# A nanobody interface with toxin RelE

The target is toxin RelE from Prolixibacteraceae: MNDVFLLDSFKHDAKRLIKKYRSLKHELEAFISETESKGAQGVALGGGLFKARLAVRSKGKGKSGGMRIVSYQEIILASENNVIYLVAIYDKSEVSSIDSKHINQILKNFGAR

The starting nanobody, numbered sequentially along its chain, is: QWQLVESGGGLVQAGGSLRLSCTASGFTFSDYTMGWYRQTAGNEREWVAWILSGGGTNYADSVKGRFTISRDNAKNTVYLQMNSLKPEDTAVYYCTANNHVDFPGSARRYWGQGTPVTVSS

Co-folded model of the target and the binder:
């Protein structure tokens, strides 16, 4: 079982993007549900970070041209649970790549670095 | 105050069927992702299925093709139809509810009290 938490940085960007892309709320519901049931999604970036592609129907592009979600997986050795934090969401049409310095600052402010 | 109440568990022979129900109150049911987990003694809870607010579903590999999750928003109820039951399906089954995209609220999982299912060989 995986517990999923949305960091304030993620919530801030998600609220803005949901206003821009009306279907995104539905894609996020599915993404979070899948993360809870099957664990962190996408490619491992190292340091517990993962980057997933998210297709957004109202955006009209496939996963490669859509959105990205960065997550951080914490393994709790004394627990049966994995904890996964959703750290960032960004639109590839607005940002070509996410700055690793920005991600590390978010994790540092959260206390994971 | 929210509540999740499971029912429909019991004793059934291998190959048989059961239908579990979970009735919810105290929140806007149609906004929530609903799910089922199960637990055997001495083990962690295992995910079984979820159904999104819009009706999309997914299943654990161990139950895919045998179990069907559904919801009736008018009755605030989620169901788990369990067919072709096996002894390894023996567990306490728990209903859950999450509203993952209520950003002022919490992405918390609410749990029912559980309904026991025993599948005899």
């Amino acid at each position: 079982m995986n517990d999923v938490f949305l960091l304030d940085s993620f919530k801030h960007d998600a609220k803005r993007l949901i206003k821009k892309y009306r279907s995104l709320k539905h894609e996020l519901e599915a993404f979070i549900s899948e993360t809870e049931s099957k664990g962190a999604q996408g490619v491992a970036l190292g340091g517990g970070l993962f980057k997933a592609r998210l297709a957004v129907r109202s955006k009209g592009k496939g996963k490669s041209g859509g959105m990205r979600i960065v997550s951080y997986q914490e393994i709790i050795l004394a627990s049966e649970n994995n904890v996964i934090y959703l750290v960032a969401i960004y639109d590839k049409s607005e940002v070509s790549s996410i700055d690793s310095k920005h991600i590390n600052q978010i994790l540092k402010n959260f206390g994971a670095r | 105050q929210w509540q999740l109440v499971e029912s429909g568990g019991g004793l059934v022979q291998a190959g048989g069927s059961l239908r579990l129900s979970c009735t919810a109150s105290g929140f806007t049911f149609s906004d929530y992702t609903m799910g089922w987990y199960r637990q055997t003694a001495g083990n962690e809870r295992e995910w079984v299925a979820w159904i999104l607010s819009g009706g999309g579903t997914n299943y654990a590999d161990s139950v895919k093709g045998r179990f069907t999750i559904s919801r009736d928003n008018a009755k605030n109820t989620v169901y788990l139809q369990m067919n072709s039951l096996k002894p390894e399906d023996t567990a306490v089954y728990y209903c859950t509810a999450n509203n993952h995209v209520d950003f002022p609220g919490s992405a918390r999982r609410y749990w029912g009290q559980g309904t026991p299912v025993t599948v005899s060989s």

All structures and effects on binding are computed rather than measured, and reflect how a predictive model judges the interface.

## The CDR2 tryptophan and the CDR3 loop

The first mutant, W50L/H100Y, is predicted to bind more weakly than the starting design, which remains the baseline. In the binder's CDR2, W50 rests against S33 and E34 of a target helix and hydrogen-bonds to S37 and the S33 backbone. In CDR3, H100 lies against target I32 and hydrogen-bonds to E36. Leucine cannot form the indole's hydrogen bonds, and tyrosine reaches farther than histidine. Either could matter, but the mutant has no reliable modelled placement to inspect.

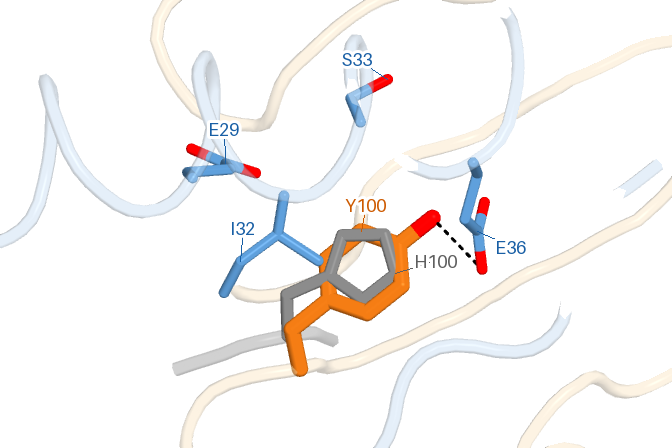
H100Y, with the old side chain in gray, the new one in orange and target E29, I32, S33 and E36 in blue. In every panel, a dashed line is a polar contact in that particular model; only those that persist from model to model count as bonds in the text.

N98Y/H100R is also expected to hurt. Both original CDR3 residues hydrogen-bond to target E36. Arginine suits a glutamate in charge, but the larger side chains may crowd this spot together. That is only an inference, since the bound arrangement is uncertain.

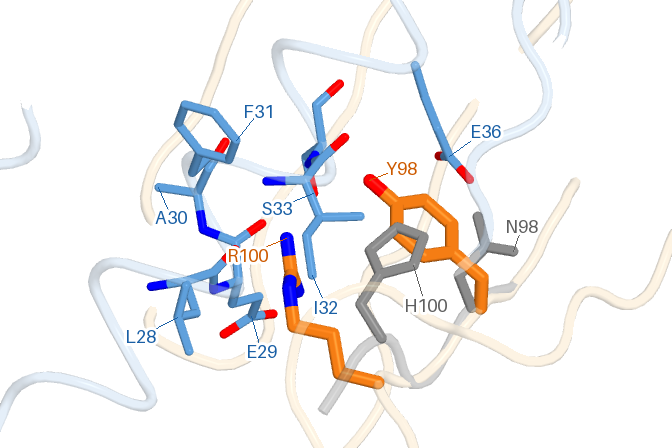
N98Y/H100R overlaid on the baseline pose, near target E29, I32, S33 and E36.

With N98R/G105E, predicted binding is improved, and this mutant becomes the baseline. R98 replaces the asparagine's hydrogen bond with packing and a salt bridge to target E36. Farther along CDR3, E105 pairs with target K11, where glycine had no steady partner. Meanwhile, binder H100 loses its bond to E36 and settles against target E29. Each change supplies a complementary charge, so neither can take the credit alone.

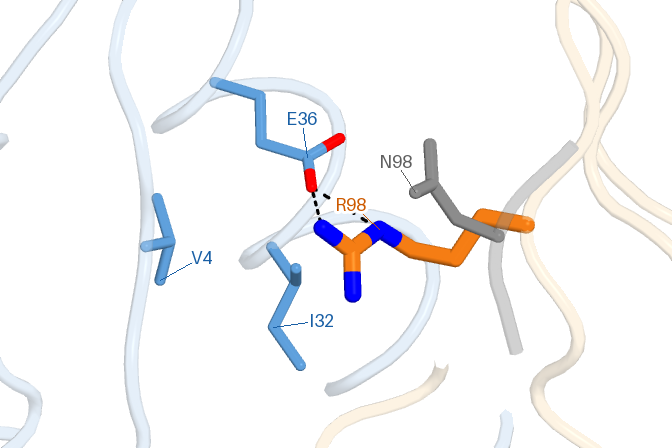
N98R beside target V4, I32 and E36.

## Packing against the target helices

L52Y makes a far poorer predicted binder. The CDR2 leucine fits against E29 and A30 on the target helix, whereas the tyrosine mutant cannot be placed with confidence. A compact aliphatic group probably suits this surface better than a long, rigid ring.

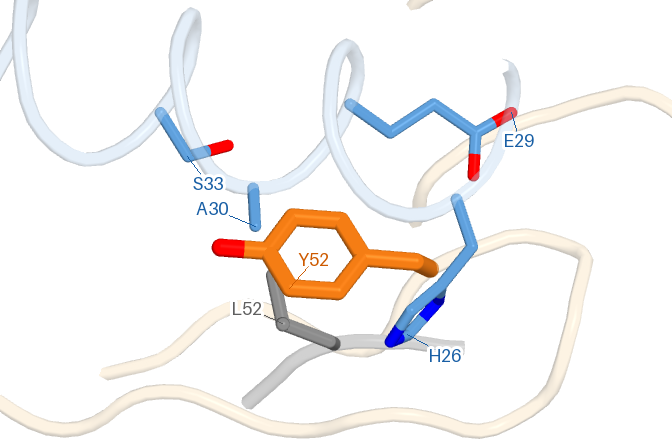
L52Y facing target H26, E29, A30 and S33.

For L52F/F103S, the modelled interaction gets much weaker, with no dependable pose. Position 52 again receives a ring. In CDR3, F103 covers a largely nonpolar target patch that includes L6, A14, I18, L28 and I32, and a small, polar serine would probably leave it exposed. Both changes are plausible causes.

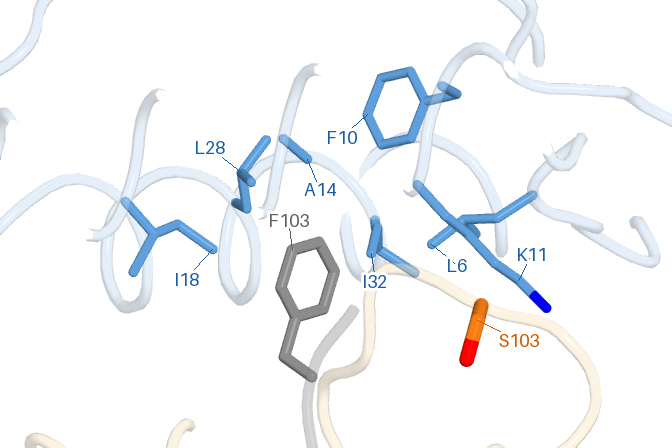
F103S overlaid on the baseline pose, among target L6, A14, I18, L28 and I32.

W50S/H100R sharply reduces predicted binding. Serine has little of the surface that W50 lays against target S33, and probably lacks the reach to bond with S37. Arginine replaces the compact ring that H100 sets against target E29. The new contacts are uncertain, but any charge attraction appears insufficient to rescue the pair.

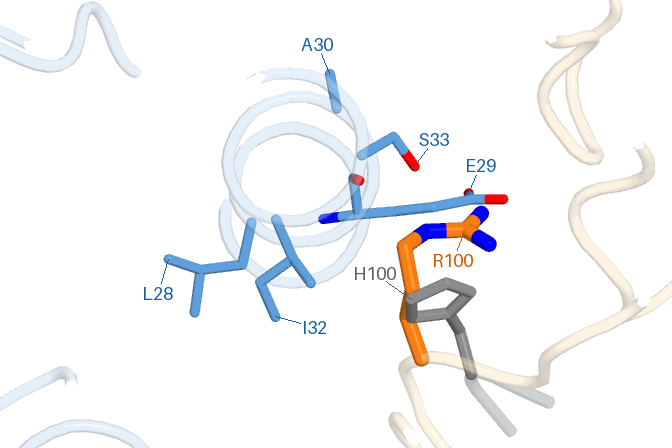
H100R overlaid on the baseline pose, near target E29, I32 and S33.

## Charges along CDR3

R98N/P104E is predicted to bind more tightly and becomes the baseline, retaining E105. Restoring N98 gives up the salt bridge to target E36 and leaves only a glancing contact, but binder H100 regains its hydrogen bond there. Binder W50 and V101 also recover packing on target E34 and K25, respectively. P104 lay against target K11 and K15, while E104 only brushes K15. An acid near these lysines may be favorable, or removing proline may let the loop resettle, but the changed residues' own contacts do not explain the gain.

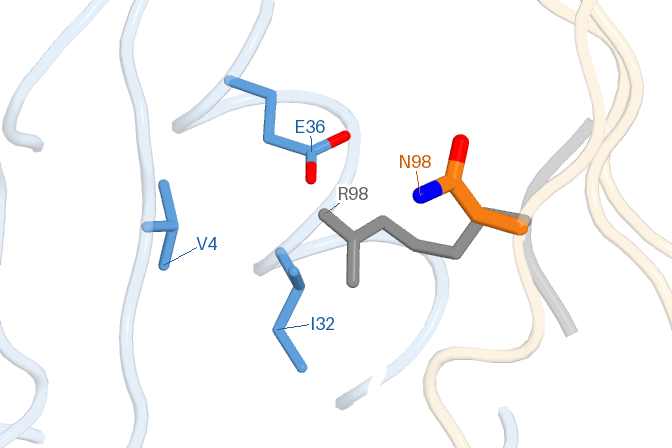
R98N beside target V4, I32 and E36.

## Around target E29

T33Q/F103M is expected to hurt greatly and yields no trustworthy pose. T33, in the binder's CDR1, hydrogen-bonds to target E29, and a longer glutamine may overshoot that partner. Methionine keeps a nonpolar character where F103 meets target L6, A14, K15 and I18. This mutant alone cannot separate the effects.

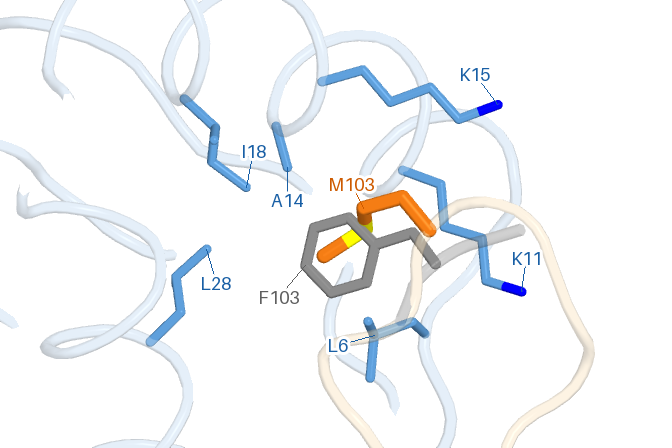
F103M among target L6, K11, A14, K15 and I18.

T33N by itself leaves predicted binding much reduced. Asparagine can donate hydrogen bonds, yet no confident complex emerges to show it replacing threonine at target E29. The position and direction of the threonine hydroxyl probably matter more than polarity alone.

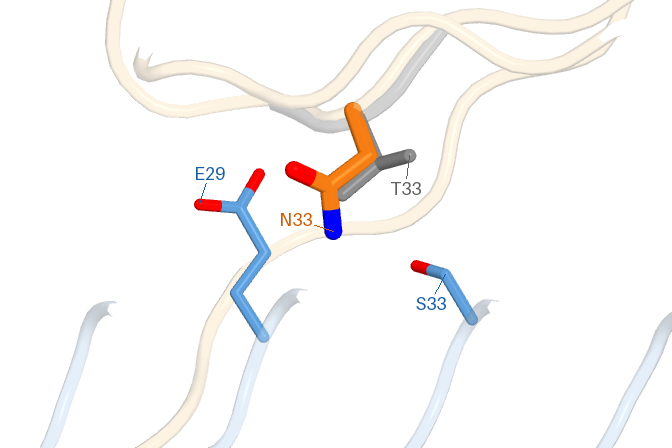
T33N overlaid on the baseline pose, beside target E29 and S33.

L52W/E104R is a far poorer predicted binder, and its placement is unresolved. Tryptophan puts still more bulk where leucine meets target E29 and A30, while arginine brings a positive charge near target K15. Crowding would agree with L52Y, and repulsion may add to it.

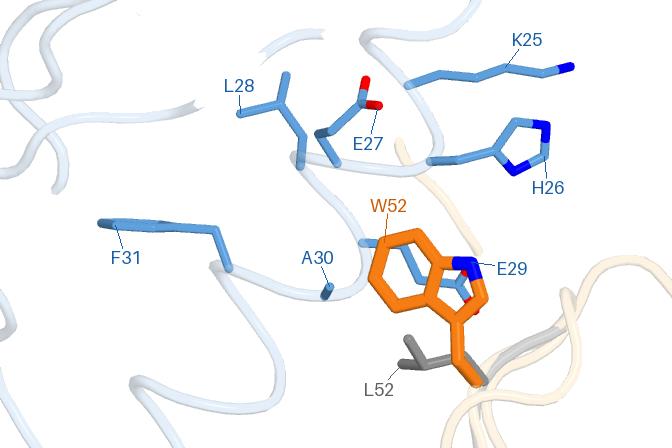
L52W overlaid on the baseline pose, along target H26, E29 and A30.

## The helix face at target S33 and S37

With W50L alone, the modelled interaction gets much weaker and no convincing pose remains. Leucine is hydrophobic, but it lacks both the flat face that tryptophan presents to target S33 and E34 and the NH that bonds to S37 and the S33 backbone. This mutant isolates the importance of W50, though it cannot tell shape from hydrogen bonding.

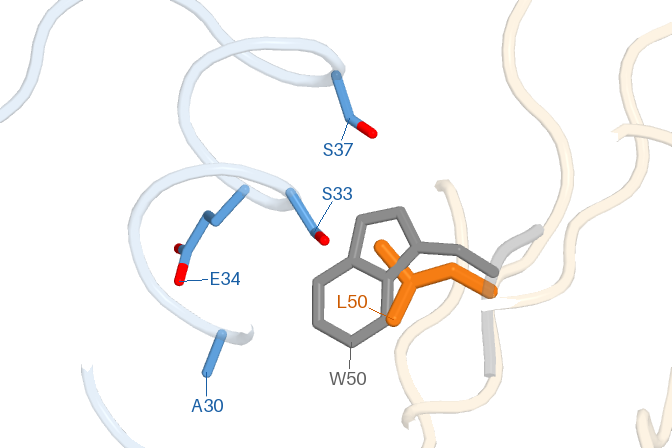
W50L facing target A30, S33, E34 and S37.

W50N/G54R is likewise predicted to bind far more weakly. Asparagine offers a hydrogen-bond donor, but on a much shorter side chain without the broad ring. G54 in CDR2 has no persistent target contact, and the arginine's role cannot be read from the uncertain complex. Loss of W50 is the simpler explanation.

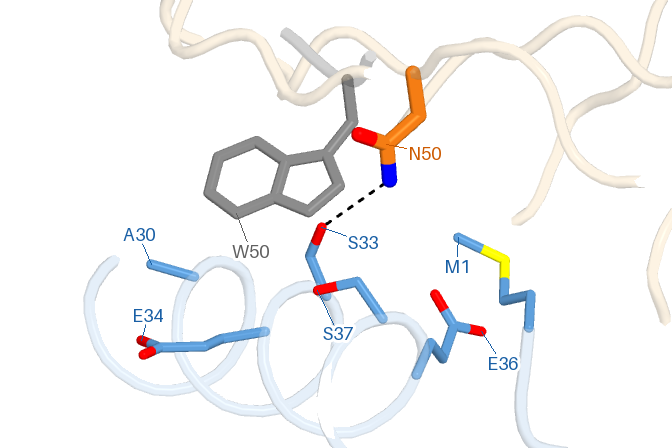
W50N near target S33, E34, E36 and S37.

## The nonpolar patch under CDR3

F103M leaves predicted binding essentially unchanged, so the baseline keeps phenylalanine. Methionine preserves the contacts with target L6, A14, K15 and I18 and also reaches K11. Elsewhere, the binder's E105 backbone gains a hydrogen bond to K11, while W50 loses its packing on target E34. The patch seems to accept nonpolar bulk without an aromatic ring, which points to T33Q as the main liability in T33Q/F103M.

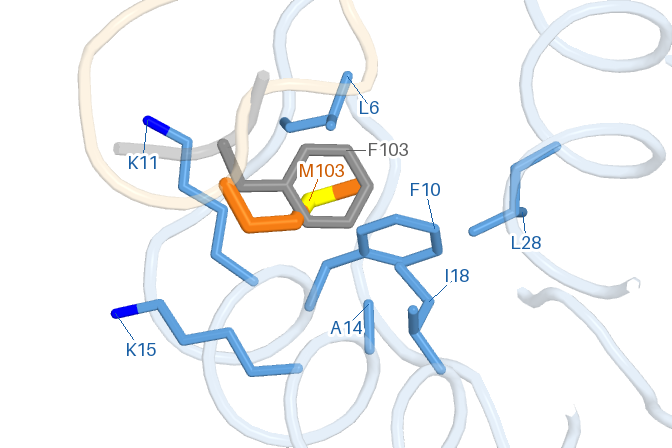
F103M surrounded by target L6, K11, A14, K15, I18 and L28.

Predicted binding falls steeply with T33D/F103Q. Aspartate replaces the hydroxyl that bonds to target E29 with a like charge. Glutamine resembles methionine in size but brings a polar amide to the patch around target L6 and I18. Both look mismatched, although there is no reliable pose to confirm either reading.

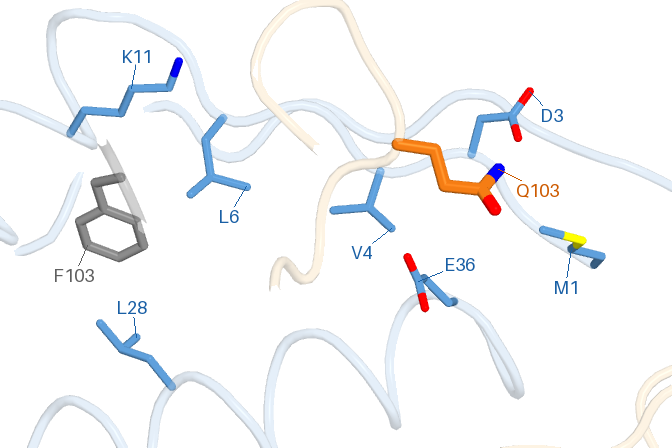
F103Q overlaid on the baseline pose, with target V4, L6, K11 and L28.

## CDR2 and its surroundings

W50L/A107G is expected to hurt badly and gives no settled complex. A107 in CDR3 has no regular contact with the target, so glycine would mainly alter loop flexibility. The result resembles W50L alone, suggesting that the lost hold on target S33, E34 and S37 is enough to account for it.

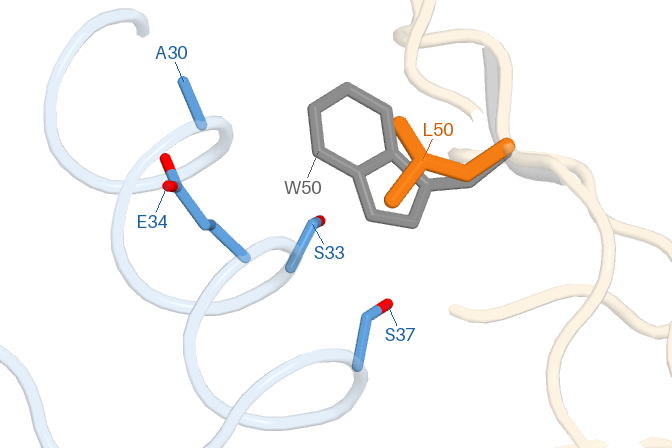
W50L beside target A30, S33, E34 and S37.

W50T/H100R also makes a much poorer predicted binder. Threonine is probably too small to span the tryptophan's site, and arginine may not reproduce the fit of H100 against target I32 and E36. The new contacts are unknown. Because H100R has appeared only alongside other changes, its own cost remains open.

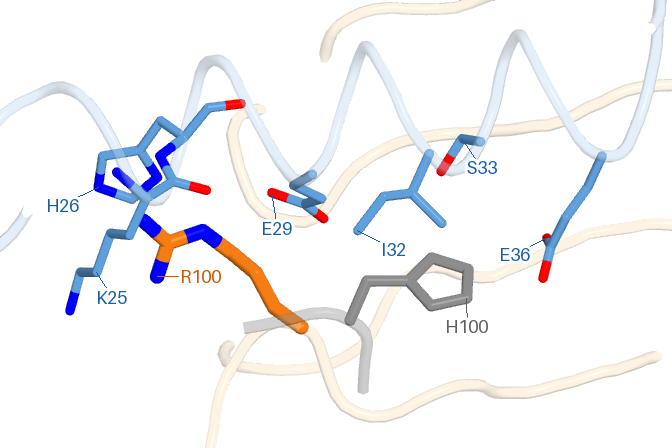
H100R overlaid on the baseline pose, with target E29, I32, S33 and E36.

With L52D/Y59W, the modelled interaction weakens greatly and the pose becomes doubtful. Aspartate removes the leucine's packing on target E29 and A30 and would put a negative charge beside that glutamate. Binder Y59 only grazes target K38, making L52D the likelier cause, though the added tryptophan cannot be excluded.

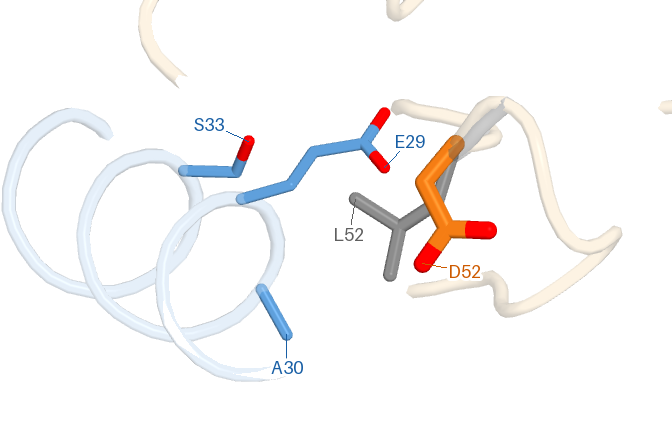
L52D overlaid on the baseline pose, facing target E29, A30 and S33.

## The helix turn at target K25 and H26

V101L is predicted to bind more tightly and is carried forward. The CDR3 valine touches target K25 and E29, and leucine keeps these contacts while extending to H26. Its binder neighbor H100 also gains packing on E29. The extra carbon probably fills available space along the helix without changing the local chemistry.

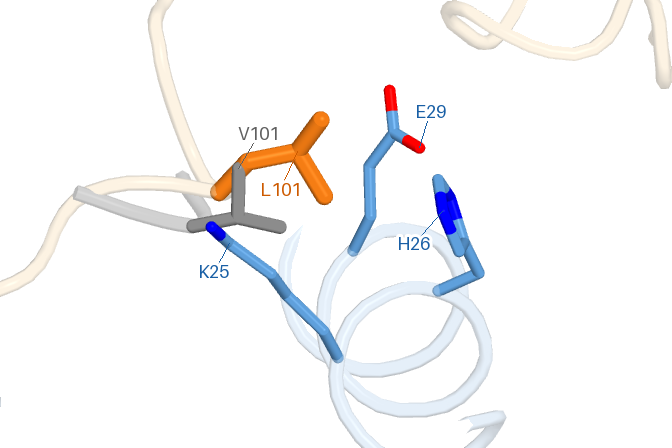
V101L against target K25, H26 and E29.

## The assembled interface

The best design carries V101L/P104E/G105E relative to the start and is a far better predicted binder, with a confidently modelled interface. Its sequence is: QWQLVESGGGLVQAGGSLRLSCTASGFTFSDYTMGWYRQTAGNEREWVAWILSGGGTNYADSVKGRFTISRDNAKNTVYLQMNSLKPEDTAVYYCTANNHLDFEESARRYWGQGTPVTVSS

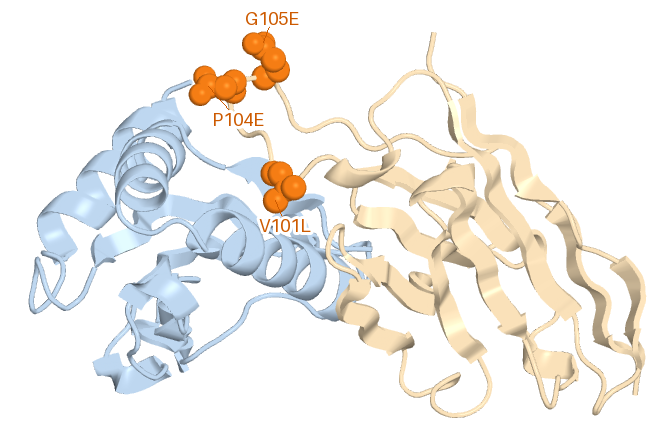
The whole final complex, with the target in pale blue, the binder in pale orange and the side chains that differ from the start as orange spheres.

The predictions favor a close fit to the target helix bearing E29, S33 and S37. On the binder, that means threonine at 33 for its short hydroxyl, tryptophan at 50 for its broad, hydrogen-bonding ring, and leucine at 52 for compact packing. H100 hydrogen-bonds to target E36 and is reasonable to keep, although it is never changed alone. Untested support comes from binder S53, N58 and R109, which engage target E29, E34 and E36, respectively.

In CDR3, the predictions favor leucine at 101 and a sizeable nonpolar side chain, phenylalanine or methionine, at 103. They also lean toward glutamates at 104 and 105, near target K11 and K15, though each arrives with another change. In the final complex, E104 forms a salt bridge to K15, while the earlier pairing of E105 with K11 is absent.

The changes to avoid, on these predictions, are smaller residues at binder position 50, amides or an acid at 33, and rings or an acid at 52. Polar residues at 103 and a positive charge at 104 also look unfavorable, but that evidence comes only from paired changes.